# Designing a minibinder against a ParB/Sulfiredoxin domain-containing protein

The target is a ParB/Sulfiredoxin domain-containing protein from Streptomyces.

Target sequence: MSRYTGTLPTGLLNDQQIRPGSWPTWAAVRRDFDRHREDRKTLAELTASIRKAGQREPVDLEVDDDRLGVRLADGHHRALVLMDLGIAEFTFTWCEVGFWSVKKQHKPFPYHLLGL

Starting binder sequence: MSIEELIKFFEETIKKAQKLLKNLRKNPLDFFVVEKMLEGLQRLIEVLKKMGADPKILKEFEKQLKEAKKEYEREMKAYRRRGRRQ

Here is the predicted structure of the unmutated complex.
Amino acid sequence: MSRYTGTLPTGLLNDQQIRPGSWPTWAAVRRDFDRHREDRKTLAELTASIRKAGQREPVDLEVDDDRLGVRLADGHHRALVLMDLGIAEFTFTWCEVGFWSVKKQHKPFPYHLLGL
Amino acid sequence: MSIEELIKFFEETIKKAQKLLKNLRKNPLDFFVVEKMLEGLQRLIEVLKKMGADPKILKEFEKQLKEAKKEYEREMKAYRRRGRRQ
């Protein structure tokens, strides 16, 4: 059974709607990546790749059943590039985070958590 | 729940968190499970203090939690560097 995939407006990648996973803000993600040569190289390579062929691999969203919030679990380099290139929508898959385990989901994303 | 039951819960949960931490490179989404576990264990220590649990036990739990949090931070830094091709 394959994981659910969907699309969302890239504009939802912000500190109030879809937050980064382990950083406090998207600005913190940018500062962190800009400080590391390998991260700058990855961003440049992804920019070229996505400009040429679009997004190939979905990012991972996580939903925490206790906090009613959405975070990007994986794909922060891709997210920044998609934002910078002005790509209108991004593709994603998602998981639910519980106390004991994470569950990669096959069912549709709970769009209502984002006001949709 | 009794003090004894909460102590057992702490011991079981910290063991699971430590096990997940050792395998984060293979299962990076477990990072968010460990985050929840460590936050919950911090709150459990506060509950045990209010219930009058043995201070020696609480000190050991605080040490274990501090060590787990350090490992968590090390793994977090490594995870942040992982890029994916597009």

Every structure and every outcome described here is computed, not measured in a laboratory.

## V33A/R85L

What happens when the template, meaning the best design so far, takes a smaller side chain in the middle of helix 2 (V33A) and swaps an arginine for leucine in the C-terminal loop (R85L)?

This variant scores far below the template, which stays as it is. In the template, the binder's Val33 packs against the target's Trp100, Ser101 and Val102, while Arg85 only grazes Leu46 and Glu57. The variant's model settles on no reliable placement, so its new contacts cannot be read. Alanine offers less greasy surface than valine, which may matter beside Trp100, but the paired test cannot say which mutation does the harm.

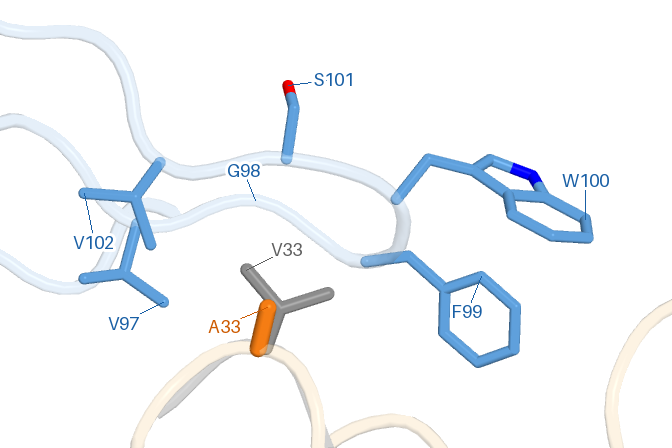
V33A in close-up, with the old side chain in gray, the new one in orange and the target's Val97, Gly98, Phe99, Trp100, Ser101 and Val102 in blue. Only one of the repeated predictions is pictured each time, with dashes for its possible hydrogen bonds; the text goes by what most predictions agree on, which may be fewer bonds.

## F32Q/Y79D

Can helix 2 trade its aromatic Phe32 for a polar glutamine while helix 3 trades Tyr79 for an acidic aspartate?

The variant is inferior by the score, and the template is kept. Phe32 packs on the target's Gly21, Glu62, Arg71, Ala73 and Val97. Gln32 holds on to Glu62 and Val97 and gains hydrogen bonds to Glu62 and Arg71, but covers less. Tyr79 hydrogen-bonds to the target's Asp74, whereas Asp79 makes no lasting contact, and the nearby Arg84 loses its salt bridge with Asp74. Placing one acid near another probably contributes, since like charges repel.

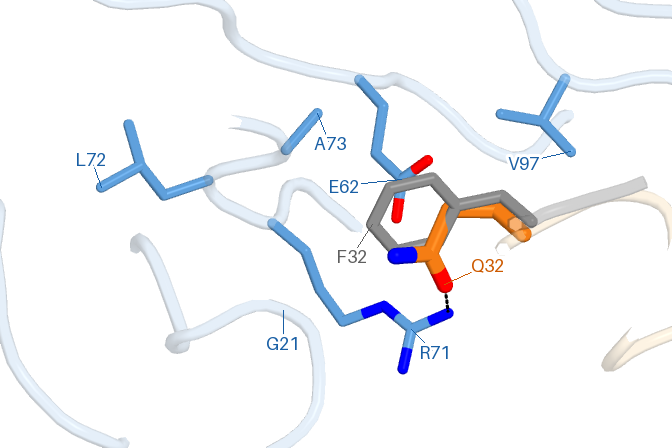
F32Q in close-up, with the target's Gly21, Glu62, Arg71, Leu72, Ala73 and Val97.

## K36I/R80K

What if Lys36 on helix 2 becomes a greasy isoleucine, and Arg80 on helix 3 becomes lysine, which keeps the positive charge?

Predicted affinity decreases sharply, so neither mutation is carried forward. Lys36 forms salt bridges with the target's Asp64, Asp65 and Asp66. Ile36 has none of these and rests on Val97 and Phe99 instead. Lys80 keeps Arg80's hydrogen bond to the backbone of Ser22 and its packing on Ser22 and Trp23, losing only the bond to the Ser22 side chain. The uncharged Ile36 looks the likelier culprit, because it cannot pair with three acids, though this variant alone does not prove it.

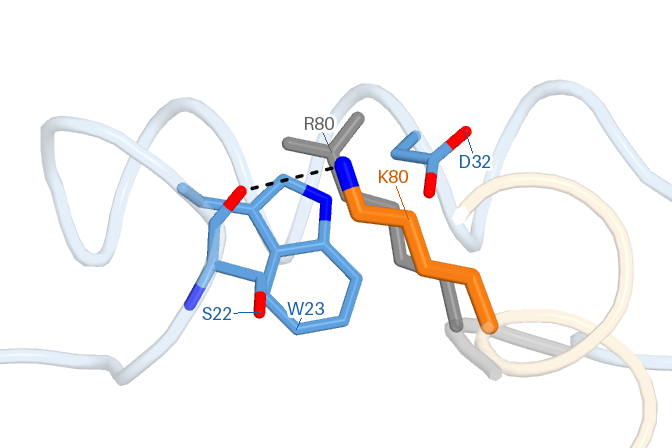
R80K in close-up, with the target's Ser22, Trp23 and Asp32.

## T13V/F32R

How does the design respond when helix 1 swaps Thr13 for the greasier valine and helix 2 swaps Phe32 for a charged arginine?

It is superior by the score, and both mutations enter the template. Val13 packs on the target's Phe99, as Thr13 does, and also reaches Trp100, where the neighboring Glu12 now packs too. Arg32 gives up Phe32's contacts with Gly21 and Ala73 but keeps Glu62 and Val97 and forms a salt bridge with Asp64. It also sits near Arg71, a like charge. A positive side chain plausibly suits this acidic stretch, though the gain belongs to the pair.

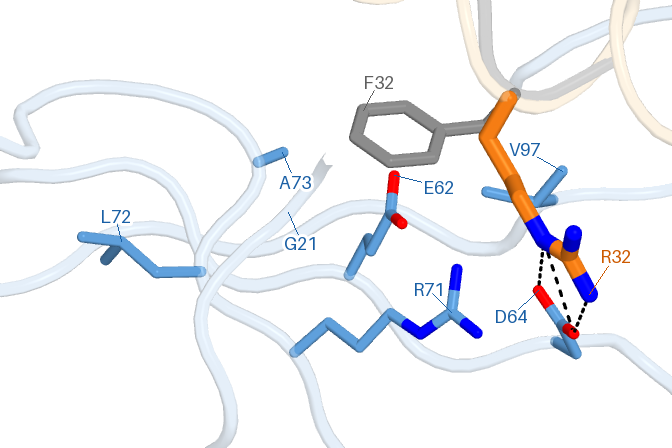
F32R in close-up, with the target's Gly21, Glu62, Asp64, Arg71, Leu72, Ala73 and Val97.

## E12Q/M37Q

Is there anything to gain from two glutamines, one replacing Glu12 on helix 1 and the other replacing Met37 on helix 2?

Yes: the variant scores above the template and replaces it. Gln12 packs on the target's Trp100 just as Glu12 does, now without a charge. Met37 lies against Phe99 and Trp100. Gln37 leaves Trp100 but adds a hydrogen bond to the backbone of Phe99 while still packing on that residue. That polar contact may explain part of the improvement, although the two mutations are not separated.

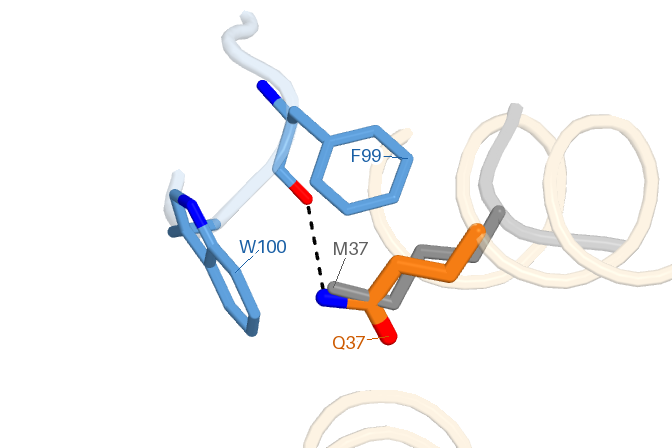
M37Q in close-up, with the target's Phe99 and Trp100.

## G83N/R85E

What do two changes in the C-terminal loop do, one giving Gly83 an asparagine side chain and the other reversing the charge of Arg85?

Predicted affinity hardly moves, and the template remains in place. Gly83 barely meets the target, while Asn83 hydrogen-bonds to Asp74 and, through its own backbone, to His77. Against that, Arg85 loses its salt bridge with Asp74 and its backbone hydrogen bond to Arg78, since Glu85 only brushes Thr42 and Arg78. The gains and losses may roughly cancel.

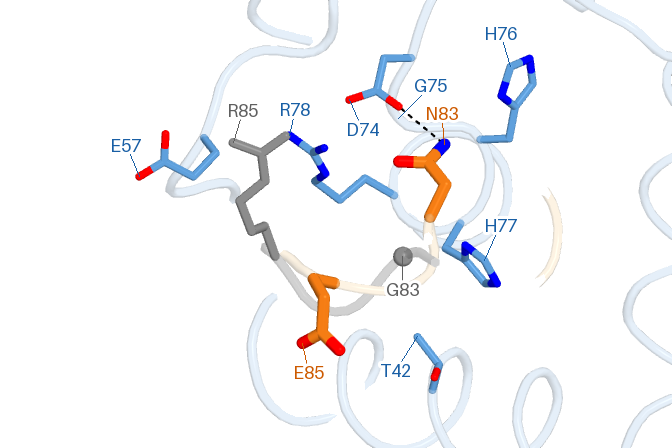
R85E and G83N in close-up, with the target's Thr42, Glu57, Asp74, Gly75, His76, His77 and Arg78.

## L29Q/M76A

Does the interface tolerate a polar glutamine for Leu29, near the start of helix 2, together with a small alanine for Met76 on helix 3?

The pair is predicted to weaken binding severely, and the template is unchanged. Leu29 packs on the target's Asp60, Val102 and Lys104, but Gln29 keeps only Val102. Met76 packs on Ser22, and Ala76 makes no steady contact. Nearby, Arg80 also loses its hydrogen bonds to Ser22. Both mutations remove greasy surface, which fits the drop without showing which one weighs more.

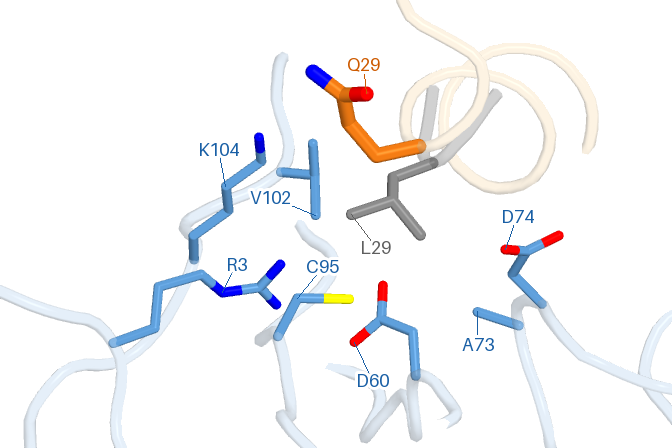
L29Q in close-up, with the target's Arg3, Asp60, Ala73, Asp74, Cys95, Val102 and Lys104.

## L29V/Y79R

Suppose Leu29 stays greasy but shrinks to valine, while Tyr79 on helix 3 becomes a positively charged arginine. What then?

This is a far poorer predicted binder, and neither change is kept. Val29 touches Val102 but no longer Asp60 or Lys104, the same narrowing seen with Gln29. Arg79 keeps Tyr79's hydrogen bond to the backbone of the target's Ala73 and exchanges the one to Asp74 for a salt bridge. On paper that looks favorable, so the contacts at position 79 do not explain the result. The shorter side chain at position 29 may.

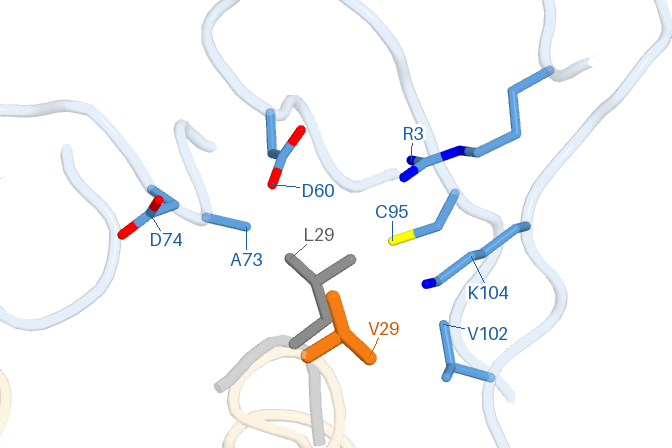
L29V in close-up, with the target's Arg3, Asp60, Ala73, Asp74, Cys95, Val102 and Lys104.

## V13I/R82L

Would a slightly larger isoleucine at Val13 on helix 1, paired with leucine for Arg82 in the C-terminal loop, alter the prediction?

It makes almost no difference, and the template stands. Ile13 packs on the target's Phe99 and Trp100 exactly as Val13 does. Position 82 barely meets His77 with either side chain. With so little change in contacts, a level result is unsurprising.

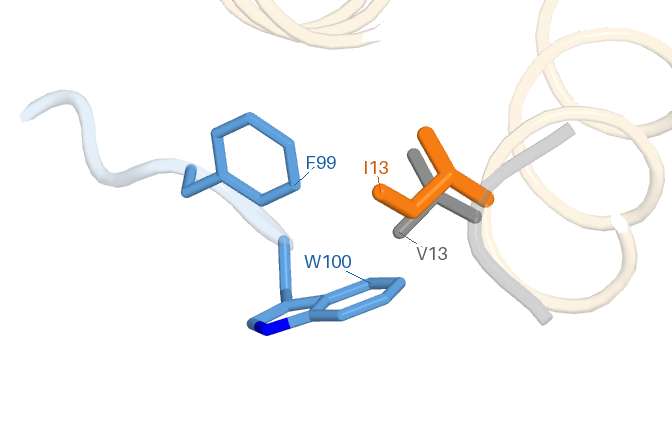
V13I in close-up, with the target's Phe99 and Trp100.

## F9W/K16E

What follows from exchanging one aromatic for another at Phe9 and reversing the charge of Lys16, both on helix 1?

The variant scores level with the template, which is retained. Phe9 packs on the target's Trp100, while Trp9 packs on neighboring Phe99. Glu16 lies against Trp100 as Lys16 does. An aromatic at position 9 can apparently use either ring, and the charge at position 16 seems to matter little, unless the two effects offset each other.

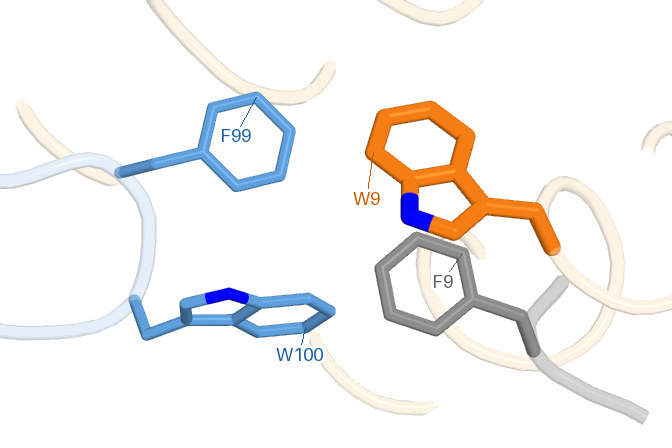
F9W in close-up, with the target's Phe99 and Trp100.

## L20H/R32D

How does the design fare with histidine for Leu20 on helix 1 and with the charge of Arg32 on helix 2 flipped to negative?

It is a poorer predicted binder, and the template keeps Leu20 and Arg32. His20 gains a hydrogen bond to the backbone of the target's Trp100, which Leu20 barely meets. Asp32 still packs on Glu62 and Val97 and pairs with Arg71, but it loses Arg32's salt bridge with Asp64 and puts a like charge near Glu62. That repulsion is a reasonable explanation, though histidine's share is unknown.

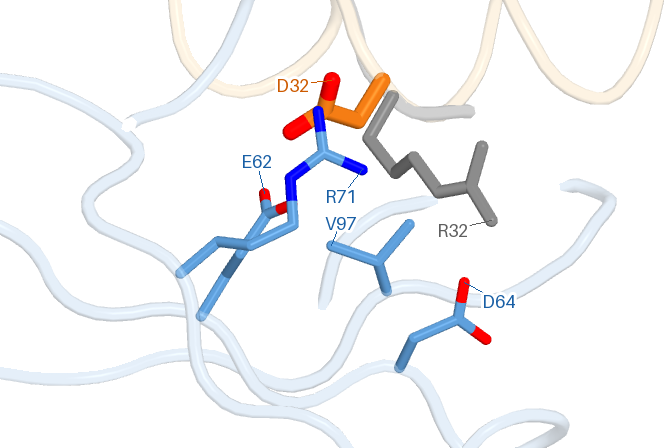
R32D in close-up, with the target's Glu62, Asp64, Arg71 and Val97.

## F9M/V33L

Can a flexible methionine stand in for Phe9 on helix 1 while a larger leucine stands in for Val33 on helix 2?

Predicted affinity decreases, and both original residues stay. Met9 finds no steady partner, whereas Phe9 packs on the target's Trp100. Leu33 keeps Val33's contacts with Trp100, Ser101 and Val102 and adds Phe99, yet Leu29 loses Val102 and Lys104. The missing aromatic at position 9 may be one cause, and the disturbance around Leu29 another.

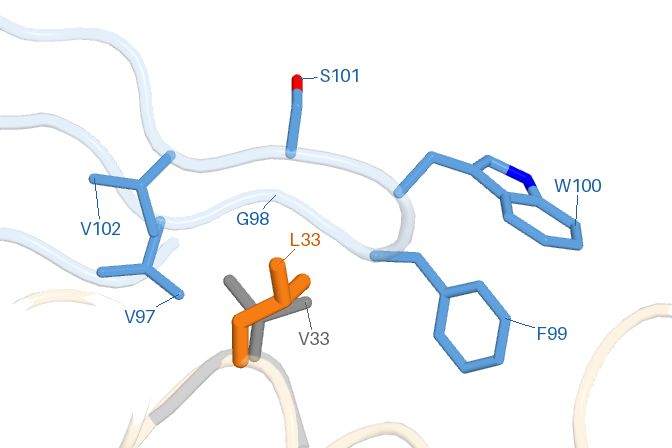
V33L in close-up, with the target's Val97, Gly98, Phe99, Trp100, Ser101 and Val102.

## D30L/R80K

What does helix 2 gain or lose when acidic Asp30 becomes leucine, with R80K on helix 3 tried again alongside it?

The variant is predicted to strengthen binding, so Leu30 and Lys80 join the template. Asp30 barely reaches the target's Val102, while Leu30 packs on it, a natural match between greasy side chains. Lys80 again drops the bond to the Ser22 side chain but keeps the one to its backbone, along with packing on Ser22 and Trp23. Elsewhere, Glu35 gains a salt bridge with Arg67. Lysine at position 80 is evidently compatible with a better score, whatever its own contribution.

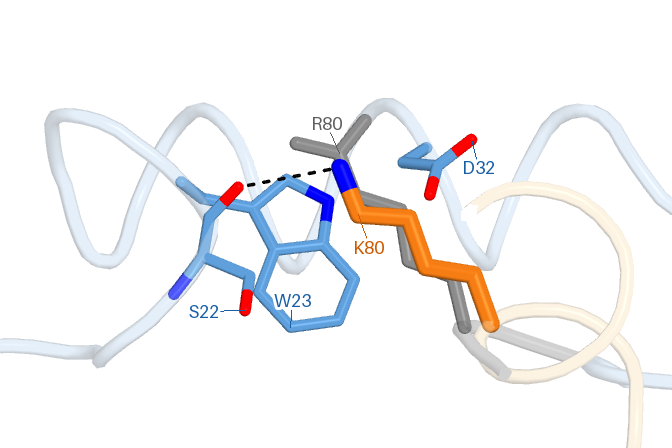
R80K in close-up, with the target's Ser22, Trp23 and Asp32.

## K36V/R81I

What becomes of the design when two positive side chains, Lys36 on helix 2 and Arg81 on helix 3, both turn greasy?

It scores far below the template, which is kept. Val36 retains packing on the target's Phe99 but loses the salt bridges with Asp64, Asp65 and Asp66. Ile81 makes no steady contact, where Arg81 has salt bridges with Asp32 and Asp39 and packs on His36. Neither replacement can pair with an acid, which probably accounts for much of the fall.

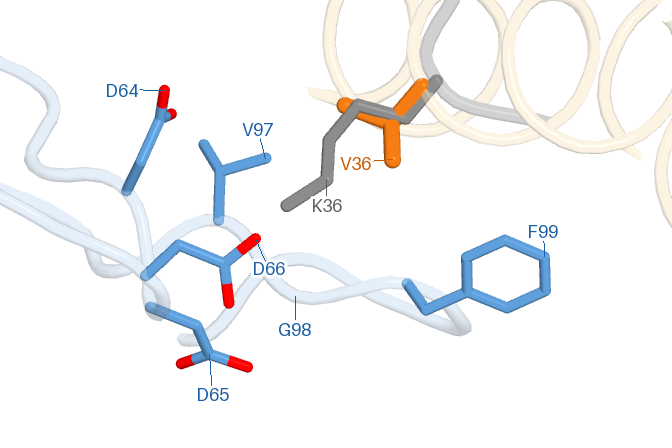
K36V in close-up, with the target's Asp64, Asp65, Asp66, Val97, Gly98 and Phe99.

## A17T/N23H

Do changes on helix 1 matter where the side chains do not meet the target, as with threonine for Ala17 and histidine for Asn23?

Hardly at all: the prediction is about the same, and the template carries on. None of the four side chains, old or new, has a steady contact with the target. The only shift is that Tyr79 gains a hydrogen bond to the backbone of Ala73, with no visible benefit.

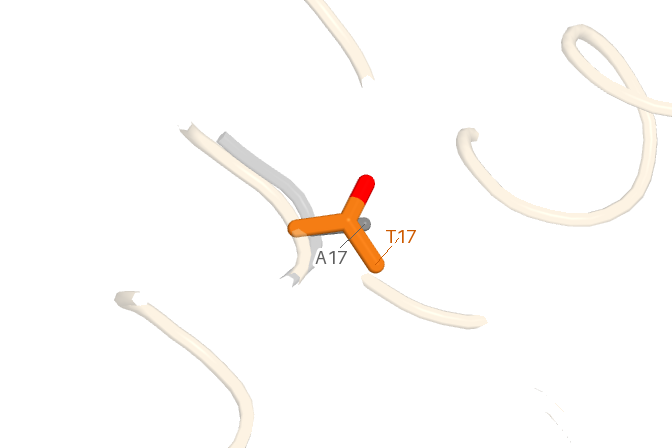
A17T in close-up, where no target residue is close enough to be drawn.

## Q37V/M76N

What if Gln37 on helix 2 becomes a greasy valine and Met76 on helix 3 becomes a polar asparagine?

Predicted affinity drops heavily, and neither mutation is adopted. Val37 only skims the target's Phe99, losing Gln37's packing and its hydrogen bond to that residue's backbone. Asn76 replaces Met76's packing on Ser22 with a hydrogen bond. Phe9 and Gln12 also lose their contacts with Trp100. Valine's inability to form the side-chain hydrogen bond is a likely factor, but the pair cannot be split.

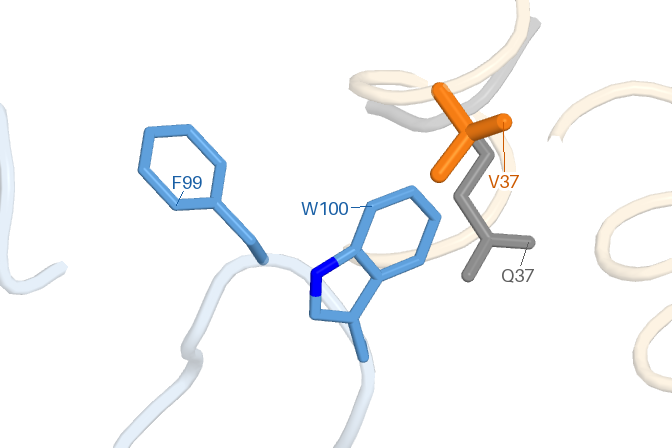
Q37V in close-up, with the target's Phe99 and Trp100.

## I7M/Q37M

Does methionine serve at Gln37 on helix 2 when Ile7 on helix 1 also becomes methionine?

The variant is inferior by the score, and the template retains Ile7 and Gln37. Met37 packs on the target's Phe99 and Trp100 but lacks glutamine's hydrogen bond to the Phe99 backbone. Position 7 has no steady contact before or after. The result agrees with the earlier gain from M37Q, and losing the polar contact is the simplest reading.

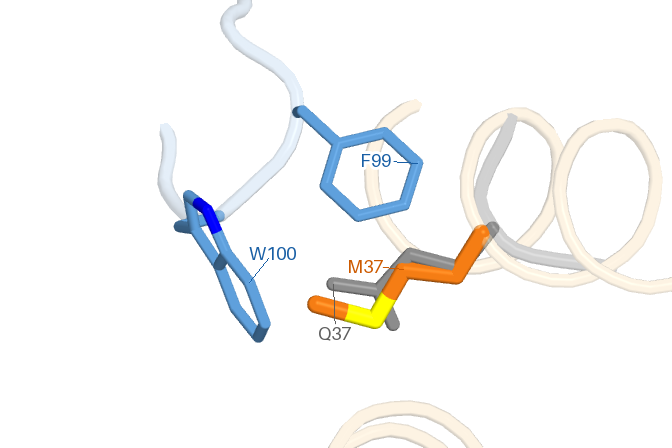
Q37M in close-up, with the target's Phe99 and Trp100.

## Y79M/R81Y

Can helix 3 manage with methionine for Tyr79 and an uncharged aromatic, tyrosine, for Arg81?

This variant is a much poorer predicted binder, and the template is untouched. Tyr79 hydrogen-bonds to the target's Asp74 and packs on it, while Met79 makes no steady contact. Tyr81 makes none either, so the salt bridges with Asp32 and Asp39 vanish. Losing polar and charged partners for these acids plausibly explains the fall, with the shares unresolved.

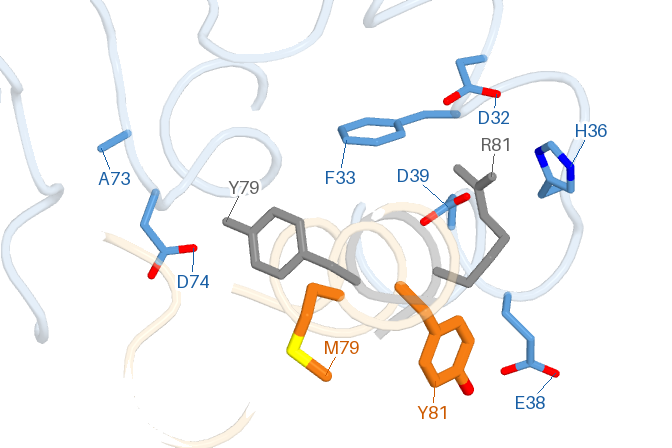
R81Y and Y79M in close-up, with the target's Asp32, Phe33, His36, Glu38, Asp39, Ala73 and Asp74.

## V13W/L30I

How much bulk fits at Val13 on helix 1 if it becomes tryptophan, while Leu30 on helix 2 becomes the similar isoleucine?

The variant falls far below the template, which keeps Val13 and Leu30. Trp13 still packs on the target's Phe99 and Trp100, and Ile30 still packs on Val102. However, Phe9 and Gln12 lose Trp100, and Arg32 no longer packs on Glu62. The large tryptophan may crowd its neighbors, though the part played by Ile30 is unknown.

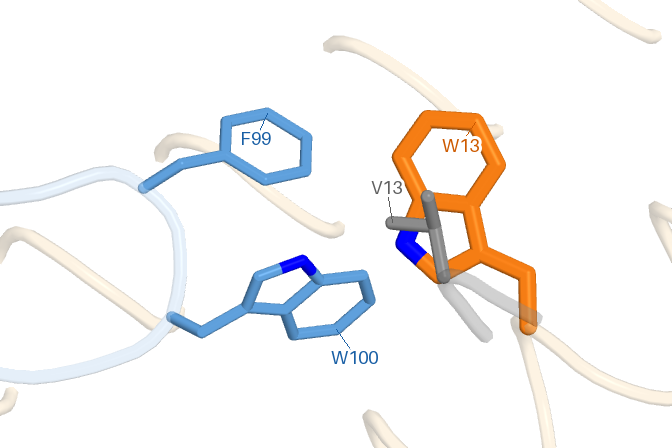
V13W in close-up, with the target's Phe99 and Trp100.

## The overall best: E12Q/T13V/D30L/F32R/M37Q/R80K

Which design comes out on top? It is the template carrying these six mutations, and it scores far above the starting design. They arrive in three pairs, so their individual shares remain unknown.

Final binder sequence: MSIEELIKFFEQVIKKAQKLLKNLRKNPLLFRVVEKQLEGLQRLIEVLKKMGADPKILKEFEKQLKEAKKEYEREMKAYKRRGRRQ

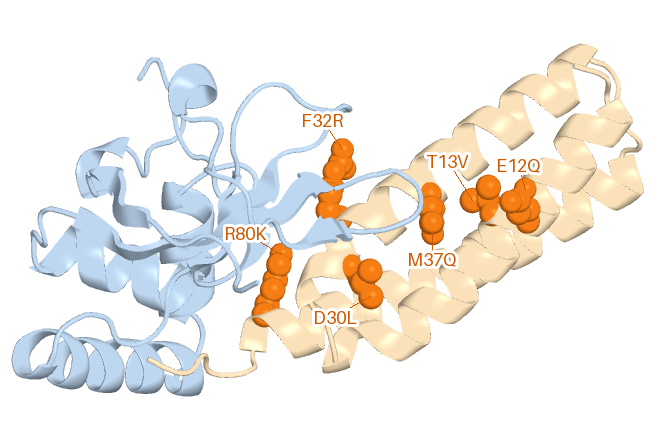
The whole final complex, with the target in pale blue, the binder in pale orange and the side chains that differ from the start as orange spheres.

## What does this target want from a binder?

The predictions favor positive side chains opposite the target's acids. Lys36 faces Asp64, Asp65 and Asp66, and Arg81 faces Asp32 and Asp39; every greasy or uncharged replacement tried there accompanies a large loss. At position 32, arginine appears in a better variant, while glutamine and aspartate appear in worse ones. At position 80, lysine is acceptable in the best design.

Around Phe99 and Trp100, they favor an aromatic at position 9, a modest greasy residue such as valine or isoleucine at 13, and glutamine at 37, where valine and methionine both do worse. Val33 is best left alone, since neither a smaller nor a larger side chain helps. Near Val102, leucine looks suitable at positions 29 and 30. On helix 3, Tyr79 beside Asp74 and Met76 beside Ser22 outlast every substitute tried.

What to avoid, then, is stripping charge from positions 36 and 81, adding an acid at 32, shortening Leu29 or making it polar, and forcing tryptophan into position 13. Because all of these mutations are tested in pairs, each remains a predicted preference rather than an isolated effect.